The target was the flagellar assembly factor FliW from Pseudomonadota.

Target sequence: METENVAENETPESVVVETRFGDIEFSWDKGIYMPVGLLGFPEHHVFGLANIPNTSLDQFKLYQSLTDASLSFIVAPYNMESGVYADKDLMTAQKSLAIESADMAILMVVTIRSAPGGQGITMSTNLRAPILIDTARQVAWQHILPNENYSVQHDL

Starting minibinder sequence: GSLEEYMEGEEISEDEAVELQLDAVEQARSALQLDIILENIRASVPGPNADLYLDVDEEAIRFADELRRSGFSPEEKRRRIREFLRRRR

Folding the sequences together gives this model.
Amino acid sequence: METENVAENETPESVVVETRFGDIEFSWDKGIYMPVGLLGFPEHHVFGLANIPNTSLDQFKLYQSLTDASLSFIVAPYNMESGVYADKDLMTAQKSLAIESADMAILMVVTIRSAPGGQGITMSTNLRAPILIDTARQVAWQHILPNENYSVQHDL
Amino acid sequence: GSLEEYMEGEEISEDEAVELQLDAVEQARSALQLDIILENIRASVPGPNADLYLDVDEEAIRFADELRRSGFSPEEKRRRIREFLRRRR
């Protein structure tokens, strides 16, 4: 009985967002709540993750504001086995946010720009301020790591 | 804060959203916070439609890079970031 749940809280079960990559349907029950938003974007509290349409690059996802269609980020989910972040830095962050170790997911925010000379693109990630998600609570923060060795603009 | 409480919150206008963004920049306390705000601004603009967004991406990237390299005080950086955001809106 799919229609019974649509009006229960006067909030639909899903929303279609007209993103820069086309129309994408996001389920509200899979929304990620950011209590303080992103730095510089404090008014944006609810985001959805989606595959980017029409790309074979599975390492990137769309991190889309569900309340402002014009605001989105390209993110790369962090592979814990890659070793890019030192385990102690992740453990300190996890504890400061009270996230259980089994529940923490990490998104690295990606910047895309034209390559020098205008041929192709280049990409970088902000390793200094990843998005840390408590997947059990579906809450996230853009957390600034104190270790200065993590670059805000780490070339990919 | 909860998802349900947020979803029942008031809608805000585009002008109100811009003012919240400008206020967040004004409240940034450190050069690092400003650098991350600048990087988020760059990251939030680019899209796969390069012809439409290329000049905007390049402008935001150039602005952020020049301001990051500048010797300006955090107060002056805040003022310039707020002016940049207001101009683009």

Every structure and binding outcome described here was predicted by computation, and none was measured.

## Round 1

Y6S/I36F/E39L was predicted to weaken binding. In the starting design, binder Y6 lay against target Y33, H45 and V46, and binder I36 against target L39, A129 and I144. Binder E39 hydrogen-bonded to target T111 and touched V152. The variant could not be placed reliably. A lost aromatic ring, added bulk or the missing hydrogen bond might each have contributed.

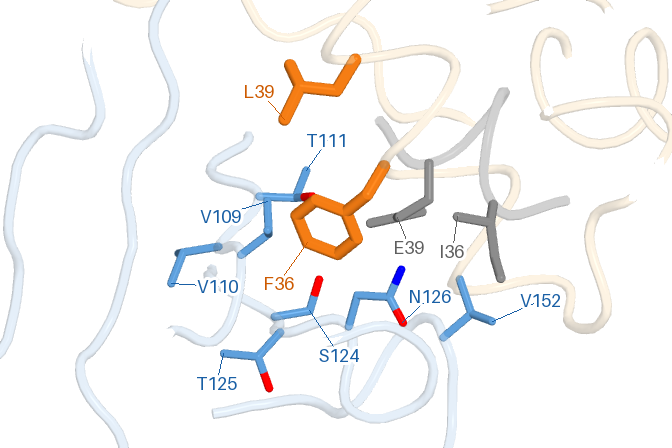
I36F/E39L overlaid on the earlier pose near target T111, N126 and V152, with old side chains gray, new ones orange and target residues blue. Dashes in these pictures mark polar contacts in a single prediction; some don't hold up in repeat predictions, and the text doesn't count them.

## Round 2

Predicted binding also fell with Y6L/Q33N. Leucine kept binder position 6 hydrophobic but removed the ring that had met target Y33, H45 and V46, while binder Q33 had only grazed target I144. No dependable pose emerged, and the two replacements could not be judged separately.

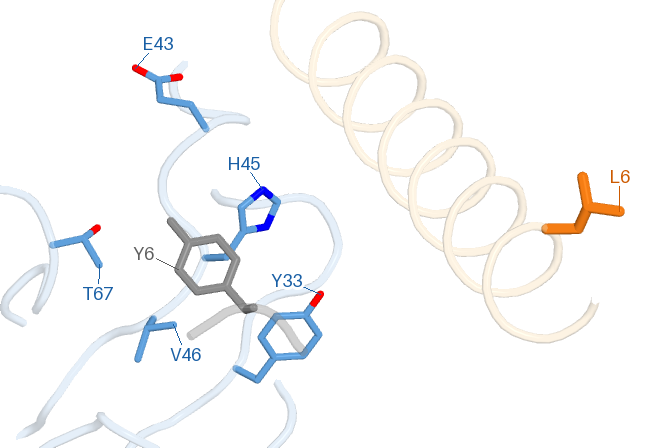
Y6L overlaid on the earlier pose beside target Y33, H45 and V46.

## Round 3

I12E/E39A weakened binding in the prediction. Binder I12, in a loop, had brushed target E43, so glutamate there may have brought like charges together. Alanine at binder position 39 could not make the side-chain hydrogen bond to target T111. Both explanations stayed tentative, since the variant's placement was uncertain.

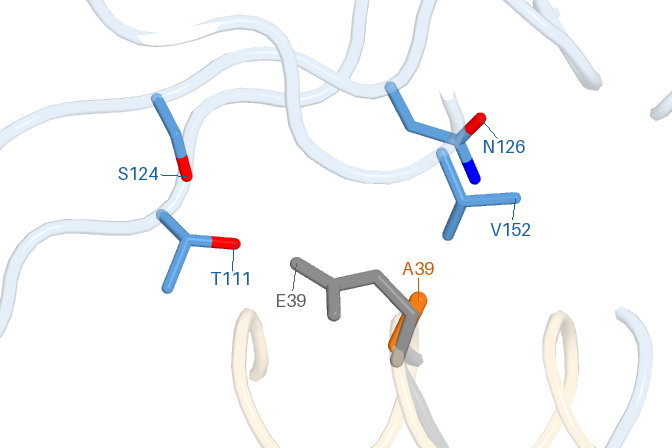
E39A with target T111, S124, N126 and V152.

## Round 4

I37A left predicted binding about the same and was not kept. Binder I37 had rested on target L39 and G40, whereas alanine reached only L39. The pose shifted, and binder V45 met target F21, which may have offset the loss.

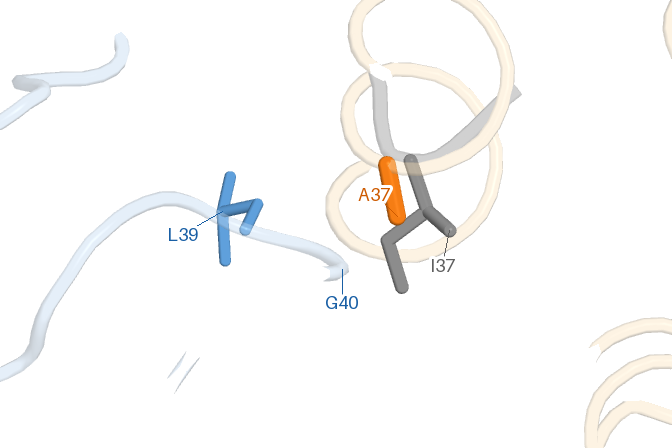
I37A beside target L39 and G40.

## Round 5

G1L/Y6G/I41R was predicted to weaken binding, and it gave no reliable pose. Binder G1 had scarcely reached target Y33. Glycine at position 6 removed the tyrosine's contact surface and may have loosened the binder's first helix. Arginine put a charge where binder I41 had made a hydrophobic contact with target F41.

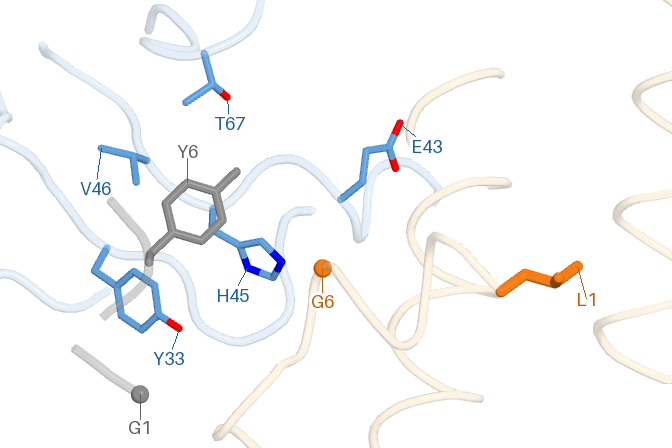
Y6G and G1L overlaid on the earlier pose near target Y33, H45 and V46.

## Round 6

On its own, E39P lowered predicted binding and left the pose uncertain. Proline could not reproduce the glutamate's hydrogen bond to target T111. It also lacks a backbone NH, so it probably disturbed the binder's third helix, which supplied much of the interface.

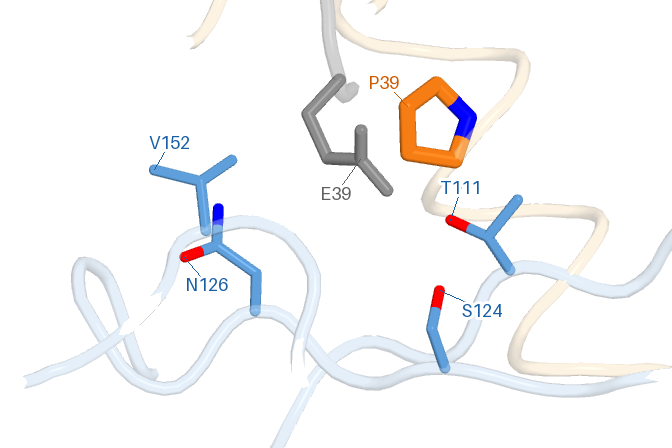
E39P overlaid on the earlier pose near target T111, N126 and V152.

## Round 7

L20I/L32E was predicted to strengthen binding and became the working design. Binder L32 had lain against target R128 and I144. Glutamate instead formed a salt bridge with R128, although it also sat near the like charge of target E148. Binder I20 kept the leucine's contact with target E43 and added P42.

Elsewhere, binder V45 met target F21, and the backbones of binder G47 and L52 hydrogen-bonded to target R20. Pairing an acid with the arginine was a plausible source of the gain, but neither replacement was tested alone.

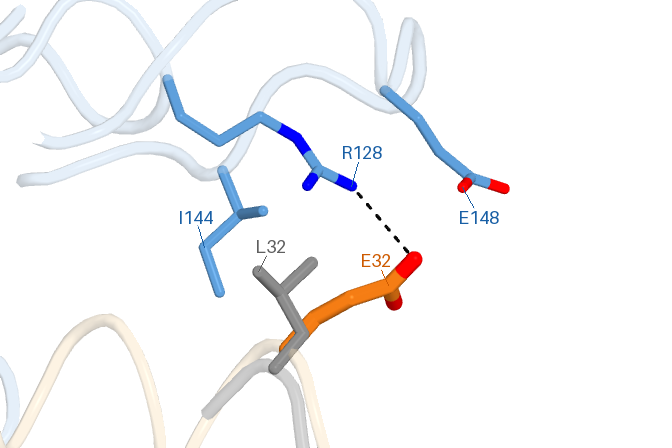
L32E with target R128, I144 and E148.

## Round 8

With N40Y/I41N/P46L, predicted binding dropped sharply and no trustworthy pose remained. Binder N40 had hydrogen-bonded to target Q142 and the backbone of target L39, an arrangement that a bulky tyrosine was unlikely to preserve. Asparagine at binder position 41 offered target F41 a less hydrophobic partner. Binder P46 had only skimmed target R20 and S70, though it may have shaped its own loop.

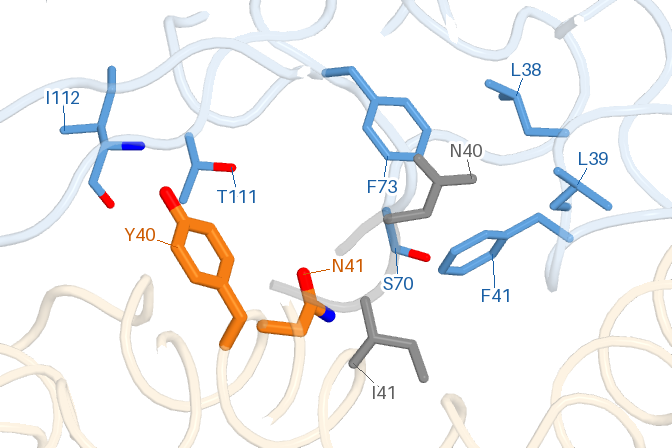
N40Y/I41N overlaid on the earlier pose among target L39, F41 and F73.

## Round 9

E5Q/P46F/L54E was predicted to weaken binding. Binder position 5 had no lasting target contact before or after, and position 54 lost its faint contact with target S114. Binder F46 reached much further than proline, touching target R20, F21, L62, S72, F73 and I74.

Binder E39 gained a salt bridge with target R113 and contact with Q153 but left N126, while binder V45 lost target R20 and F21. The contacts did not clearly explain the decline, and a well-surrounded new side chain did not guarantee a better design.

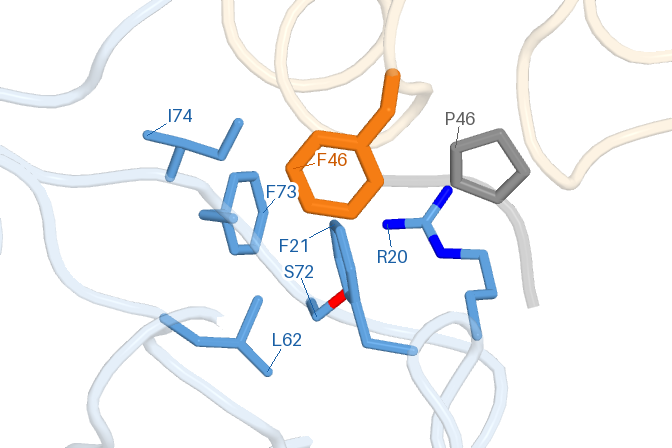
P46F among target R20, F21, L62, F73 and I74, with the old binder overlaid on the new pose.

## Round 10

P46D alone caused a large fall in predicted binding, with no convincing placement. The proline's light contacts with target R20 and S70 hardly accounted for this, and the nearby arginine might have seemed a good partner for aspartate. Since every variant lacking P46 fared worse, its rigid ring may have held the binder's loop in a useful shape.

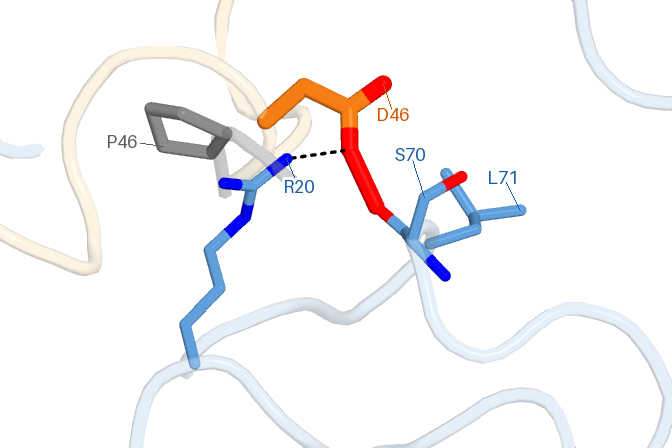
P46D near target R20, S70 and L71.

## Round 11

M7I/A17F was predicted to weaken binding greatly. Binder M7 had touched target W28, and binder A17 had sat against target E43. A branched isoleucine might have fitted less readily than flexible methionine, or phenylalanine might have crowded the alanine's site. Without a reliable pose, the cause remained open.

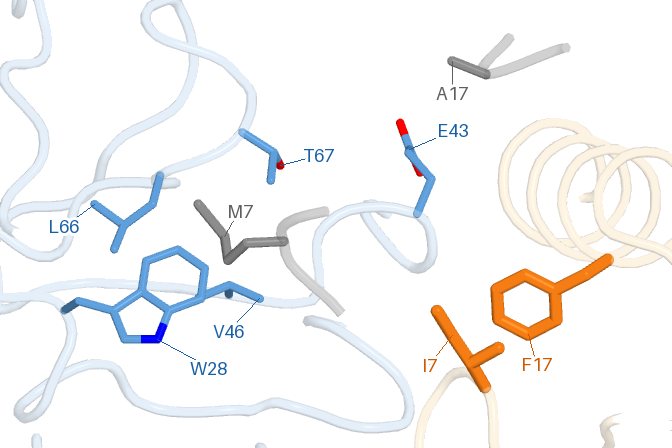
M7I/A17F overlaid on the earlier pose near target W28, E43 and V46.

## Round 12

Predicted binding strengthened with G1M/Q27N/E58D, and all three replacements entered the working design. Binder positions 1 and 27 had no persistent target contact in either form. Binder E58 had hydrogen-bonded to target S114, which the shorter aspartate only grazed. These contacts did not explain the improvement.

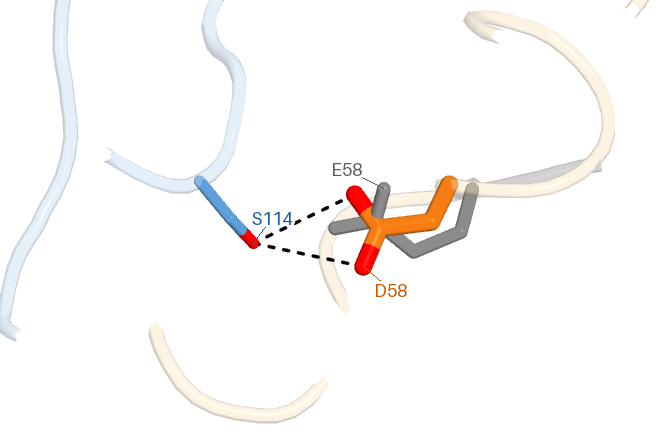
E58D beside target S114.

## Round 13

A43E severely weakened predicted binding, and the binder could no longer be placed with confidence. Binder A43 had nestled against target F73 and T111, both on strands. A methyl group suited that spot, whereas glutamate probably crowded it and forced a charge against the aromatic ring.

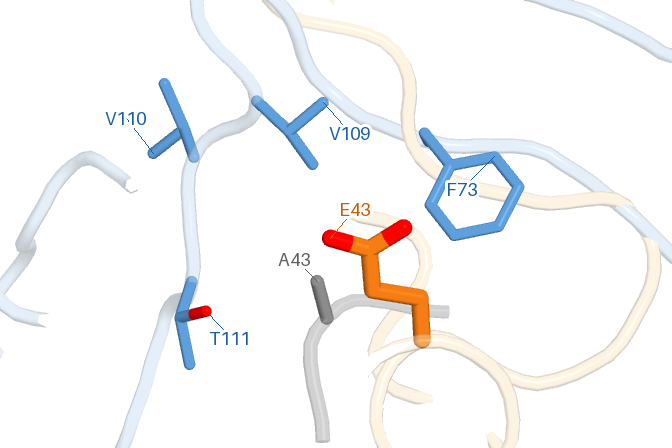
A43E overlaid on the earlier pose against target F73, V109 and T111.

## Round 14

D35R was predicted to strengthen binding greatly and was carried into the working design. Binder D35 had hardly reached target V152, but the longer arginine lay against it. Arginine's chain of methylene groups can cover a hydrophobic residue while its charged tip stays in water. The binder also took a different pose, so the gain belonged to this replacement but not necessarily to this contact alone.

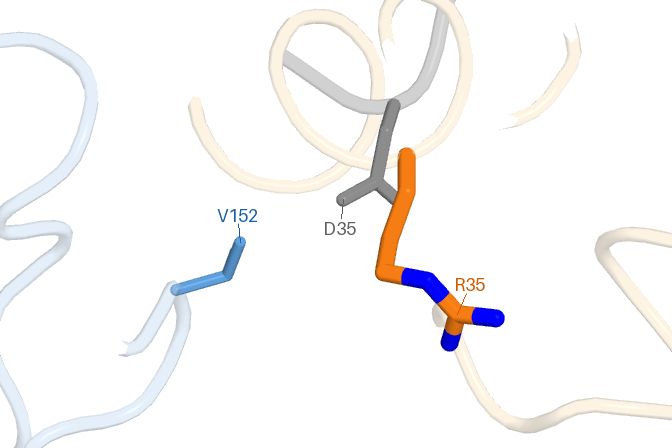
D35R beside target V152.

## Round 15

E39K/I41H/S44N made no appreciable difference to predicted binding and was set aside. Binder E39 had formed a salt bridge with target R113 and hydrogen bonds with T111 and Q153. Lysine kept the Q153 bond and contact with V152, but lost T111 and N126 and faced R113 with a like charge. Binder H41 retained target F41 but not G40.

Binder S44 had touched target F41 and F73. Asparagine kept F73, reached L71, and hydrogen-bonded to target R20 and the backbone of S72. Amid smaller rearrangements elsewhere, these gains may have balanced the losses.

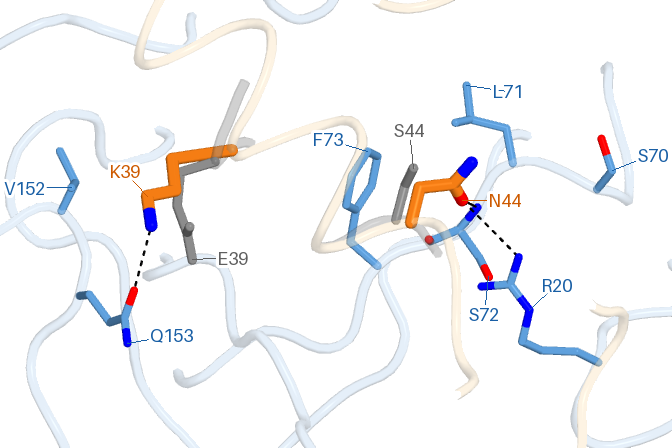
E39K and S44N with target R20, S72, F73, V152 and Q153.

## Round 16

S44Y reduced predicted binding. Tyrosine preserved the serine's contacts with target F41 and F73, added L71, and hydrogen-bonded to the backbone of target S70. Nothing in these contacts explained the loss. Because asparagine had been tolerated in combination, the ring may simply have been too large to sit comfortably.

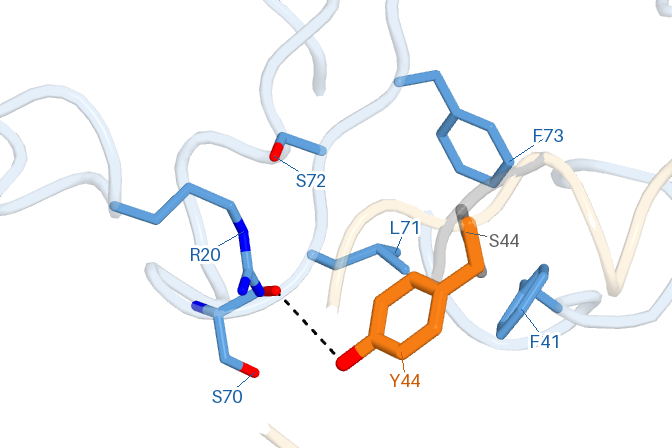
S44Y among target F41, S70, L71 and F73.

## The final design and the target's preferences

The best design came from round 14 and carried G1M/L20I/Q27N/L32E/D35R/E58D. It had a confidently modelled interface and was predicted to bind far more strongly than the starting design.

Final sequence: MSLEEYMEGEEISEDEAVEIQLDAVENARSAEQLRIILENIRASVPGPNADLYLDVDDEAIRFADELRRSGFSPEEKRRRIREFLRRRR

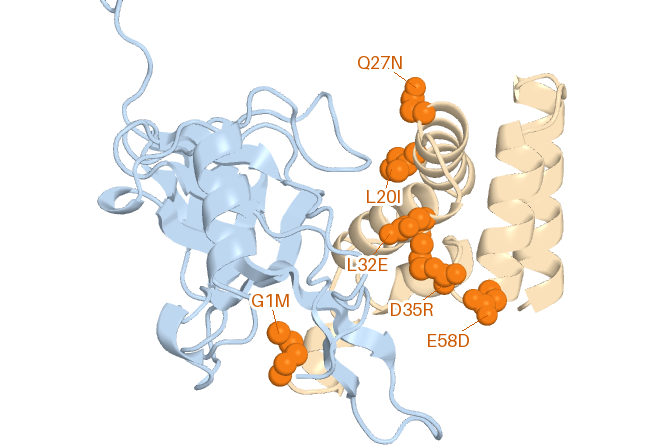
The whole final complex, with the target pale blue, the binder pale orange and side chains that differ from the start as orange spheres.

The predictions favored an interface carried by the binder's third helix. Hydrophobic binder I36 met target R128 and I144, I37 met target L39, and I41, supported by I20 from the second helix, covered target F41. Position 37 tolerated alanine. A long arginine at binder position 35, against target V152, gave the clearest single gain.

Among polar groups, the predictions favored an acid at binder position 32 facing target R128, and retained N40, bonded to target Q142 and the L39 backbone, although both were tested only in combination. Binder E39 and D55 paired with target R113, but lysine at 39 was tolerated alongside other replacements.

Near target F73, the predictions favored small side chains: alanine at binder position 43 and serine, or possibly asparagine, at 44, followed by proline at 46. The replacements they most clearly argued against were proline within the helix at 39, glutamate at 43, tyrosine at 44 and aspartate in place of P46.